Q: What is the target, and how does the starting design sit on it?

A: The target is a YcfA-like protein: MPKLPRLTAKEAEKLLFDADFILLRTQGSHRIYLKNEIRVVVPFHSGKIRHPKITKQVIKAIEETNQ

The starting binder is a nanobody: QVQLVESGGGLVQAGGSLRLSCAASGRSISEYFFGWFRQAPGKEREIVGAISEIADFTYYADSVRGRVTISRDYAQNTVYLQMNSLKPEDTAVYYCAAVDPFSSFRIDRAGDYDYWGQGTQVTVSS

Structure prediction before any mutation:
């Protein structure tokens, strides 16, 4: 499996904002971000994001916006 | 889990209007993000429009923008696609699809949706 950086929710949010995603909505601990057709959900808890799938999804979404 | 059945398709003359229904059973429509897709013969499924689980966000493909409206009826557990000013190029099988709103997905990517209806045919004559 590819090695991914360990990100906090705030670090993931910063990467998303730097890629011109907007915060669409907050529901509970979840924040939903959007750019064009790409929708990304990040759970906001302290510390590193526990589920590697979420970190993968953030990075992949950002990569897709670059093309 | 959730089962989706489209209805309301049929033959309509160009310039006409049609309302499609996506009736859900097994789970509430409030649990899902919904997309409407269509597929003309020999083509891939393409997004028509989508609506968020609480109806605070809608998306429409450029080819239909201004001519379609997606809405929800929570009491009937049904999602609608209202189509106006229909054109022959709108002829297709129309599908509703659902995905967990707390997952990451592309709105326009059919492969990201988990639940699908069997489709309803819309035919627009000139």
């Amino acid at each position: 499996m590819p090695k991914l950086p360990r990100l906090t929710a705030k670090e993931a949010e910063k990467l998303l904002f730097d890629a011109d995603f907007i915060l669409l909505r907050t529901q509970g601990s979840h924040r939903i971000y959007l750019k064009n057709e790409i929708r990304v959900v990040v759970p906001f808890h302290s510390g590193k994001i526990r589920h590697p799938k979420i970190t993968k999804q953030v990075i992949k979404a950002i990569e897709e916006t670059n093309q | 889990q959730v089962q989706l059945v489209e209805s309301g398709g049929g033959l309509v003359q160009a310039g006409g209007s049609l309302r499609l229904s996506c009736a859900a059973s097994g789970r509430s429509i409030s649990e899902y993000f919904f997309g409407w897709f269509r597929q003309a013969p020999g083509k891939e499924r393409e997004i028509v429009g989508a609506i968020s689980e609480i109806a605070d966000f809608t998306y429409y493909a450029d080819s239909v923008r201004g001519r379609v409206t997606i809405s929800r009826d929570y009491a009937q557990n049904t999602v609608y696609l209202q189509m106006n000013s229909l054109k022959p190029e709108d002829t297709a099988v129309y599908y509703c699809a659902a995905v967990d709103p707390f997952s990451s997905f592309r709105i326009d990517r059919a492969g990201d949706y988990d639940y699908w209806g069997q489709g309803t045919q819309v035919t627009v004559s000139s």

Numbering is sequential along each chain, without antibody conventions. All structures and binding effects here come from prediction rather than laboratory tests.

The binder's CDR3 loop runs along a target strand, hydrogen-bonding to the backbone at Glu37, Arg39 and Val41. In CDR2, its Glu53 forms salt bridges with the target's Arg25 and Arg39.

Q: In CDR2, the binder's Ser52 grazes target Arg39 and Asp56 pairs with Arg25. In CDR3, Phe105 lies against Arg39, bonded backbone to backbone. Do Ser52→Gly, Asp56→Thr and Phe105→Asp improve affinity?

A: No, predicted affinity is far poorer, and no reliable pose emerges. Losing a salt bridge or a nonpolar side chain could matter, but the changes can't be separated.

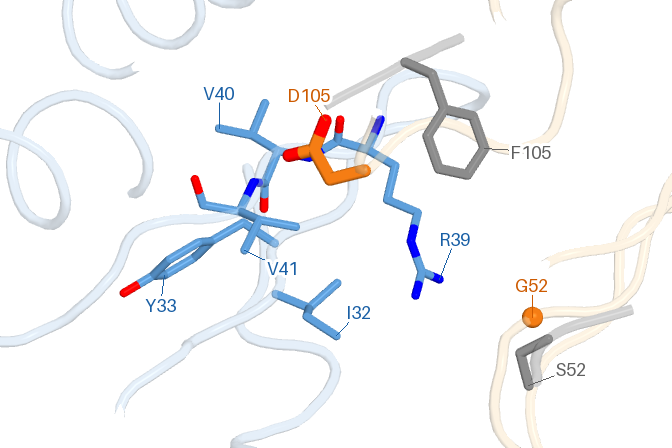
Phe105→Asp and Ser52→Gly, laid onto the earlier pose near target Arg39, Val40 and Val41, with old side chains gray, new ones orange and target residues blue. The close-ups each come from a single predicted structure, whose polar contacts are dashed; the discussion ignores those that don't recur across predictions.

Q: The binder's Phe57 rests on target Leu24 and Leu34, Phe102 on Gln27 and His30, and Phe105 on Arg39. Is a variant with Phe57→Trp, Phe102→His and Phe105→Leu predicted to bind more strongly?

A: No, it appears comparable, so the starting design stays. Trp57 and Leu105 keep the old contacts, His102 touches only His30, and the binder's Arg106 loses Glu37 and Ile38. Position 105 apparently needn't be aromatic.

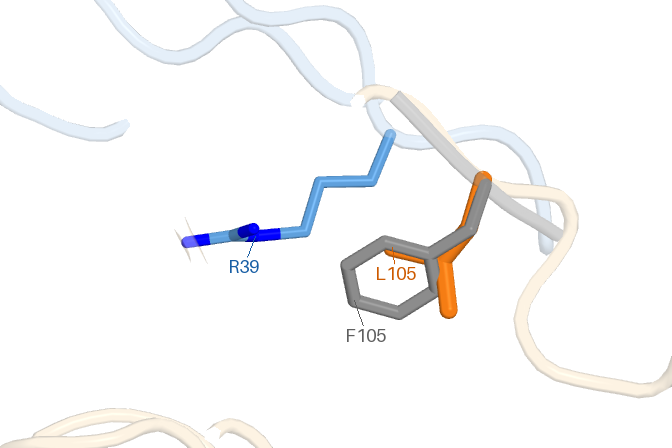
Phe105→Leu beside target Arg39.

Q: The binder's Ser104 hydrogen-bonds to the target's Val41 backbone and touches Gln57. How would Ser104→Thr change the interaction?

A: It likely wouldn't, and the change isn't kept. Threonine retains both contacts and reaches Val40, so its extra methyl seems to fit without adding much.

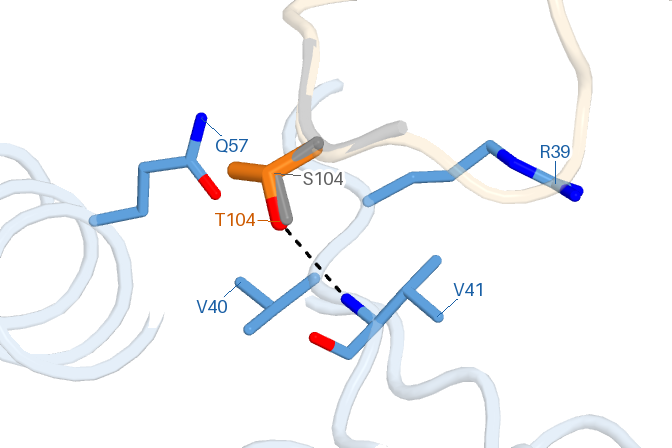
Ser104→Thr among target Arg39, Val40, Val41 and Gln57.

Q: If Phe102→Ile were made, where the binder meets target Gln27 and His30, would binding suffer?

A: No, predicted binding improves, making this the running best. Isoleucine keeps both contacts, though the binder's Arg106 loses its salt bridge to Glu37. The contacts don't explain the gain; perhaps a compact, branched side chain fits more easily.

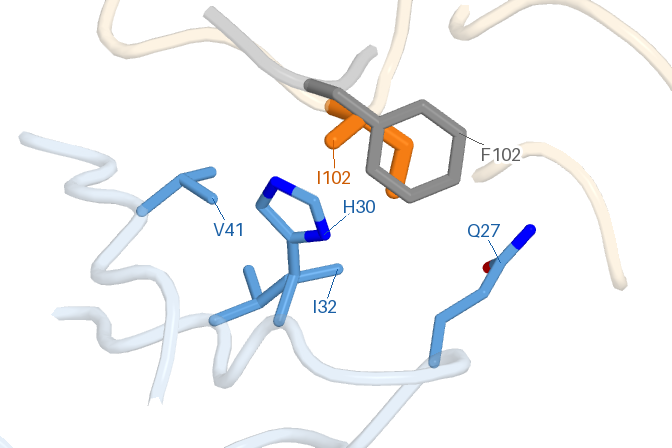
Phe102→Ile near target Gln27, His30, Ile32 and Val41.

Q: The binder's Arg106 now touches target Ile38 and pairs with Glu64. Would Arg106→Phe strengthen the grip?

A: No, the modelled grip weakens. Phenylalanine touches both residues but cannot form a salt bridge, and the binder's Tyr59 loses its hydrogen bond to Glu37. This acidic patch probably prefers a positive partner.

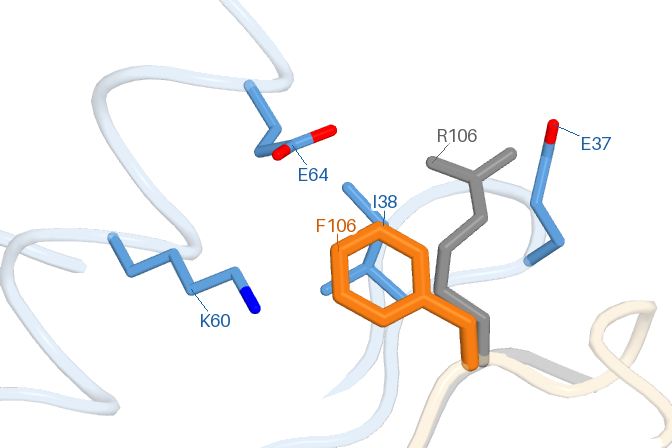
Arg106→Phe near target Glu37, Ile38, Lys60 and Glu64.

Q: In CDR2, Tyr59 leans on and hydrogen-bonds to target Glu37. Does Tyr59→His give better affinity than the running best has?

A: No, predicted affinity is about equal, so tyrosine stays. Histidine still touches Glu37 without the hydrogen bond, suggesting that bond contributes little.

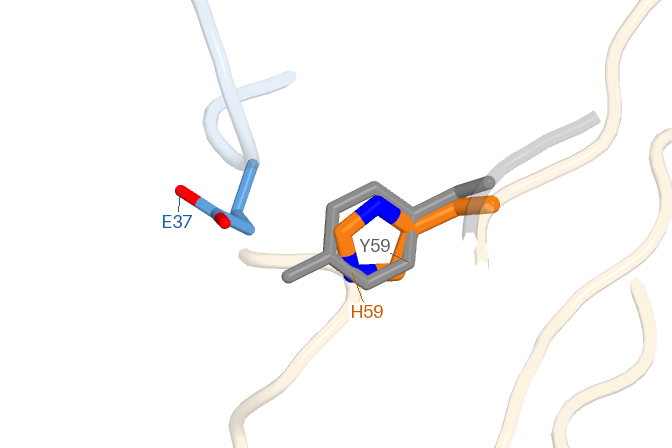
Tyr59→His beside target Glu37.

Q: The binder's Phe57 currently rests on target Leu34. Is the Phe57→Val variant predicted to bind more strongly?

A: Yes, it appears to, and becomes the running best. Valine makes no steady contact, and the binder's Asp56 loses its salt bridge while Ile102 gains target Ile32. The loops may settle differently, but the cause is unclear.

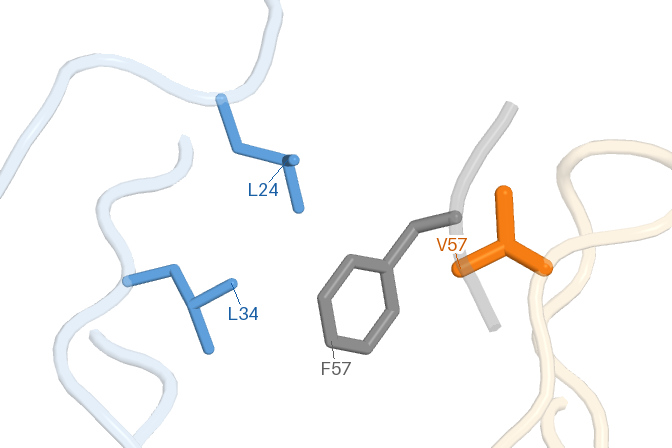
Phe57→Val near target Leu24 and Leu34.

Q: The binder's Ser104 bonds to target Val41 beside Gln57, and Ile107 lies on Glu37, bonded backbone to backbone. How would Ser104→Tyr with Ile107→Val change the interaction?

A: They are predicted to weaken it greatly, leaving no dependable pose. Tyrosine may be too large for a spot that accepts serine and threonine, though Val107 could share the blame.

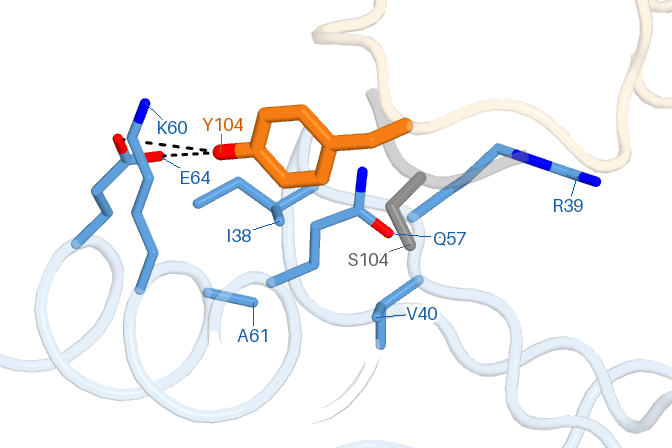
Ser104→Tyr near target Val40, Gln57, Lys60 and Ala61.

Q: The binder's Glu53 bridges target Arg25 and Arg39, while Ser103 grazes Arg39 and Val41. With Glu53→Asp and Ser103→Phe, would binding suffer?

A: Yes, predicted binding suffers badly. Asp53 pairs only with Arg25, and Phe103 adds no real contact. The binder's Phe33 also loses Arg39, and Ile102 loses Gln27 and Ile32. Aspartate may be too short, or phenylalanine may disturb the loop.

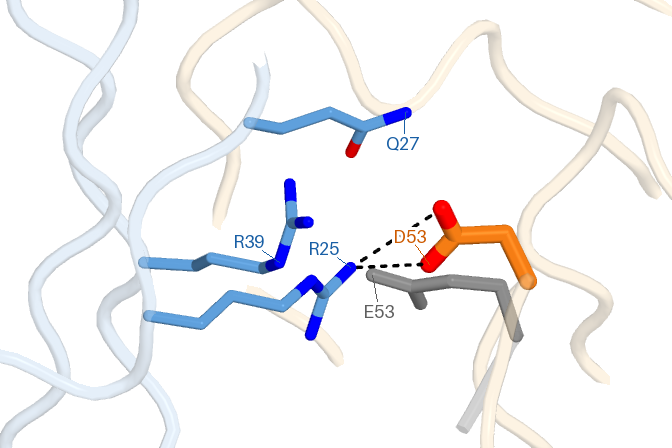
Glu53→Asp near target Arg25, Gln27 and Arg39.

Q: The binder's Ile54 lies against target Arg25, and Ile102 against Gln27, His30 and Ile32. Would Ile54→Gly with Ile102→Phe strengthen the grip?

A: No, the predicted grip weakens. Glycine gives up Arg25, while phenylalanine keeps isoleucine's contacts. Both could contribute, since phenylalanine was already the less favored choice at 102.

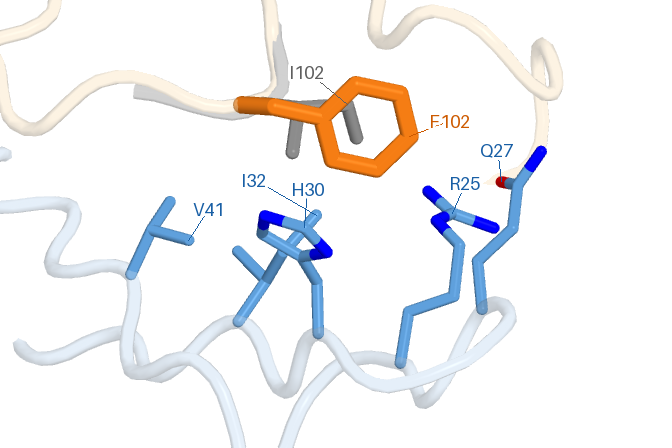
Ile102→Phe near target Gln27, His30 and Ile32.

Q: Do Ile54→Leu, against target Arg25, and Phe105→Trp, against Arg39, give the binder better affinity?

A: No, computed affinity is much poorer. Both keep their contacts, and the binder's Asp56 regains Arg25 and Val57 reaches Leu24, but Ile102 loses Gln27 and Ile32. Tryptophan's bulk may shift CDR3, although leucine isn't ruled out.

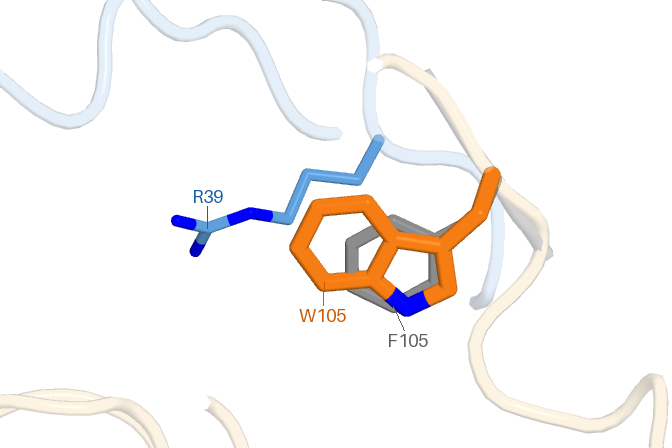
Phe105→Trp beside target Arg39.

Q: In CDR3, Pro101's backbone hydrogen-bonds to target Arg39. Is the Pro101→Lys variant predicted to bind more strongly?

A: No, it appears far weaker, with no convincing pose. Proline's rigidity probably shapes the loop, and lysine also brings positive charge near the target's arginines.

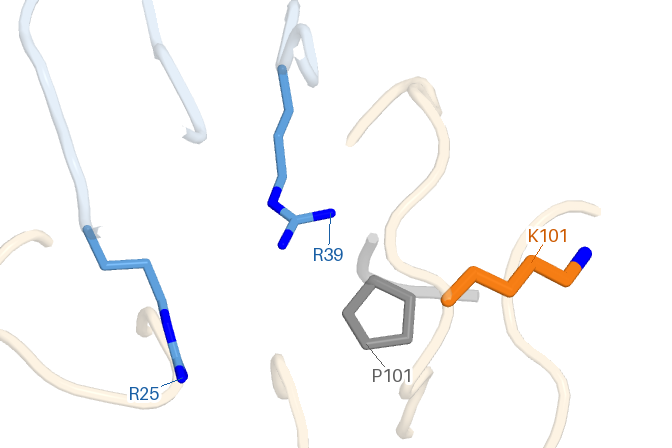
Pro101→Lys near target Arg25 and Arg39.

Q: The binder's Ile102 touches target Gln27, His30 and Ile32, and Ser103 brushes Arg39 and Val41. How would Ile102→Tyr with Ser103→Ala change the interaction?

A: They would weaken it sharply, by prediction. Tyrosine misses His30, and alanine merely brushes Val41. The larger, polar ring may fit poorly, or serine's hydroxyl may support the loop.

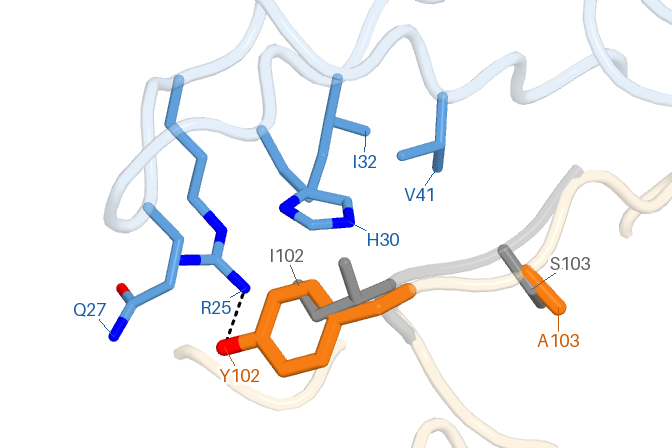
Ile102→Tyr and Ser103→Ala near target Gln27, His30, Ile32 and Val41.

Q: If Ile54→Asp were made, where the binder rests on target Arg25, would binding suffer?

A: Yes, predicted binding suffers, even though aspartate forms a salt bridge with Arg25. With the binder's Glu53 and Asp56 nearby, another acid may crowd negative charge while sacrificing nonpolar contact.

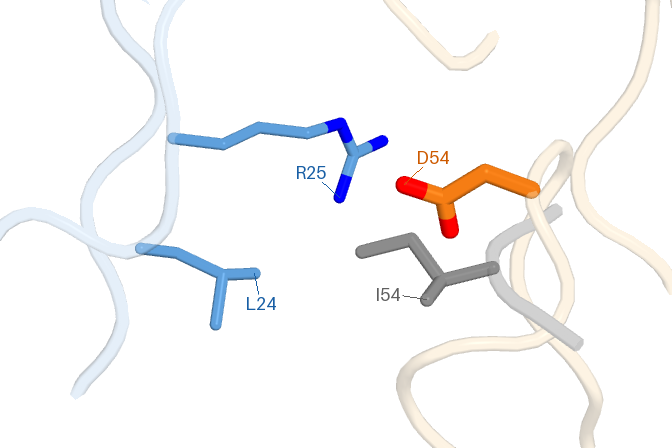
Ile54→Asp near target Leu24 and Arg25.

Q: Would Ile54→Lys, beside target Arg25, and Ser104→Thr, beside Val41 and Gln57, strengthen the binder's grip?

A: Yes, modelled binding strengthens, and both join the running best. Lys54 lies along Arg25, and Thr104 keeps its hydrogen bond and adds Val40. The binder's Asp56 and Arg106 regain salt bridges to Arg25 and Glu37, though Ile102 loses Ile32. Threonine alone was neutral in an earlier round, hinting that lysine helps, perhaps by balancing neighboring acids, but it isn't isolated.

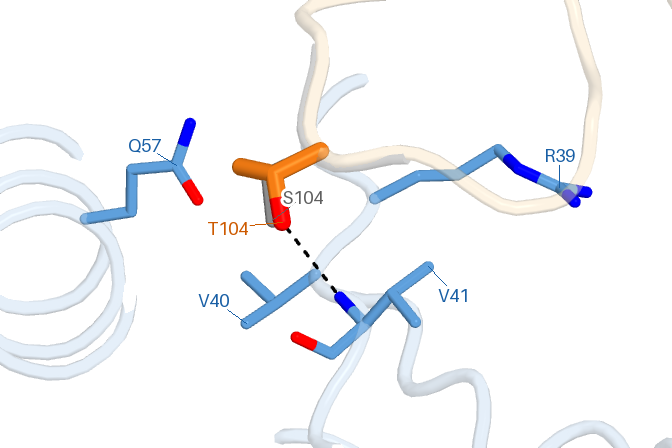
Ser104→Thr among target Arg39, Val40, Val41 and Gln57.

Q: The binder's Ser52 grazes target Arg25 and Arg39, while Ala55 and Ala110 make no steady contact. Do Ser52→Ala, Ala55→Gly and Ala110→Trp improve affinity?

A: Yes, predicted affinity is better, and all are kept. None adds a contact, and the binder's Val57 loses its touch on Leu24. The benefit may lie in loop shape, but the contacts don't explain it.

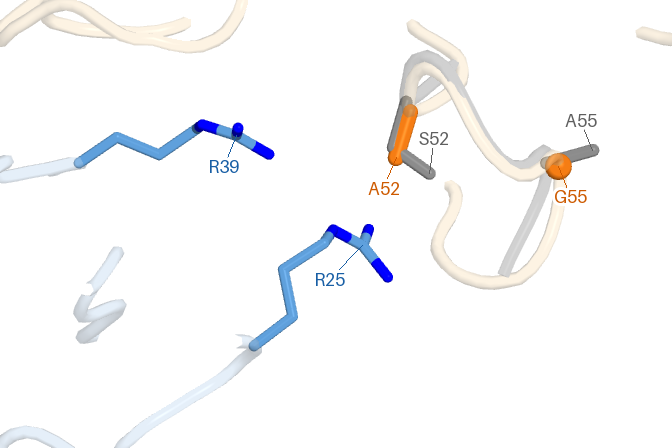
Ser52→Ala and Ala55→Gly near target Arg25 and Arg39.

Q: Which design is best overall?

A: That last one, with a confidently modelled interface and far better predicted binding than the start. It carries Ser52→Ala, Ile54→Lys, Ala55→Gly, Phe57→Val, Phe102→Ile, Ser104→Thr and Ala110→Trp.

Its sequence is: QVQLVESGGGLVQAGGSLRLSCAASGRSISEYFFGWFRQAPGKEREIVGAIAEKGDVTYYADSVRGRVTISRDYAQNTVYLQMNSLKPEDTAVYYCAAVDPISTFRIDRWGDYDYWGQGTQVTVSS

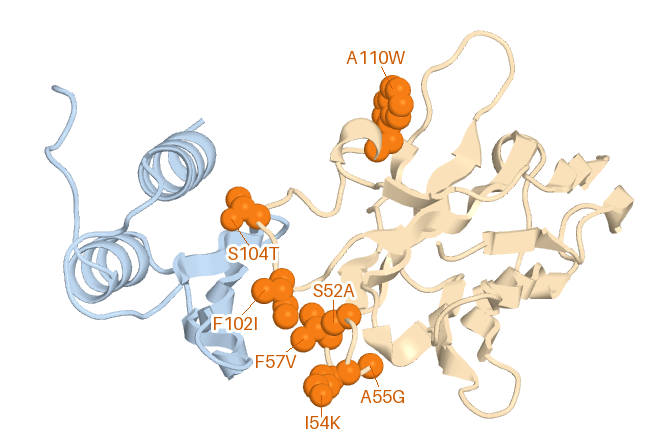
The final complex, with the target pale blue, the binder pale orange and side chains that differ from the start as orange spheres.

Q: What does this target want from a binder?

A: The predictions favor a CDR3 that follows the target's Glu37 to Val41 strand, with backbone bonds from binder positions 105 and 107. They favor proline at 101, compact isoleucine at 102, serine at 103, a small hydroxyl side chain at 104, phenylalanine or perhaps leucine at 105, and arginine at 106 facing target Glu37 and Glu64.

In CDR2, they favor glutamate at 53 spanning target Arg25 and Arg39, lysine or isoleucine at 54, and valine over phenylalanine at 57.

They argue against lysine at 101, an acid at 54, and trading Arg106's charge for a ring. Bulkier aromatics at 102 through 105 also look risky, though that evidence comes from combined changes.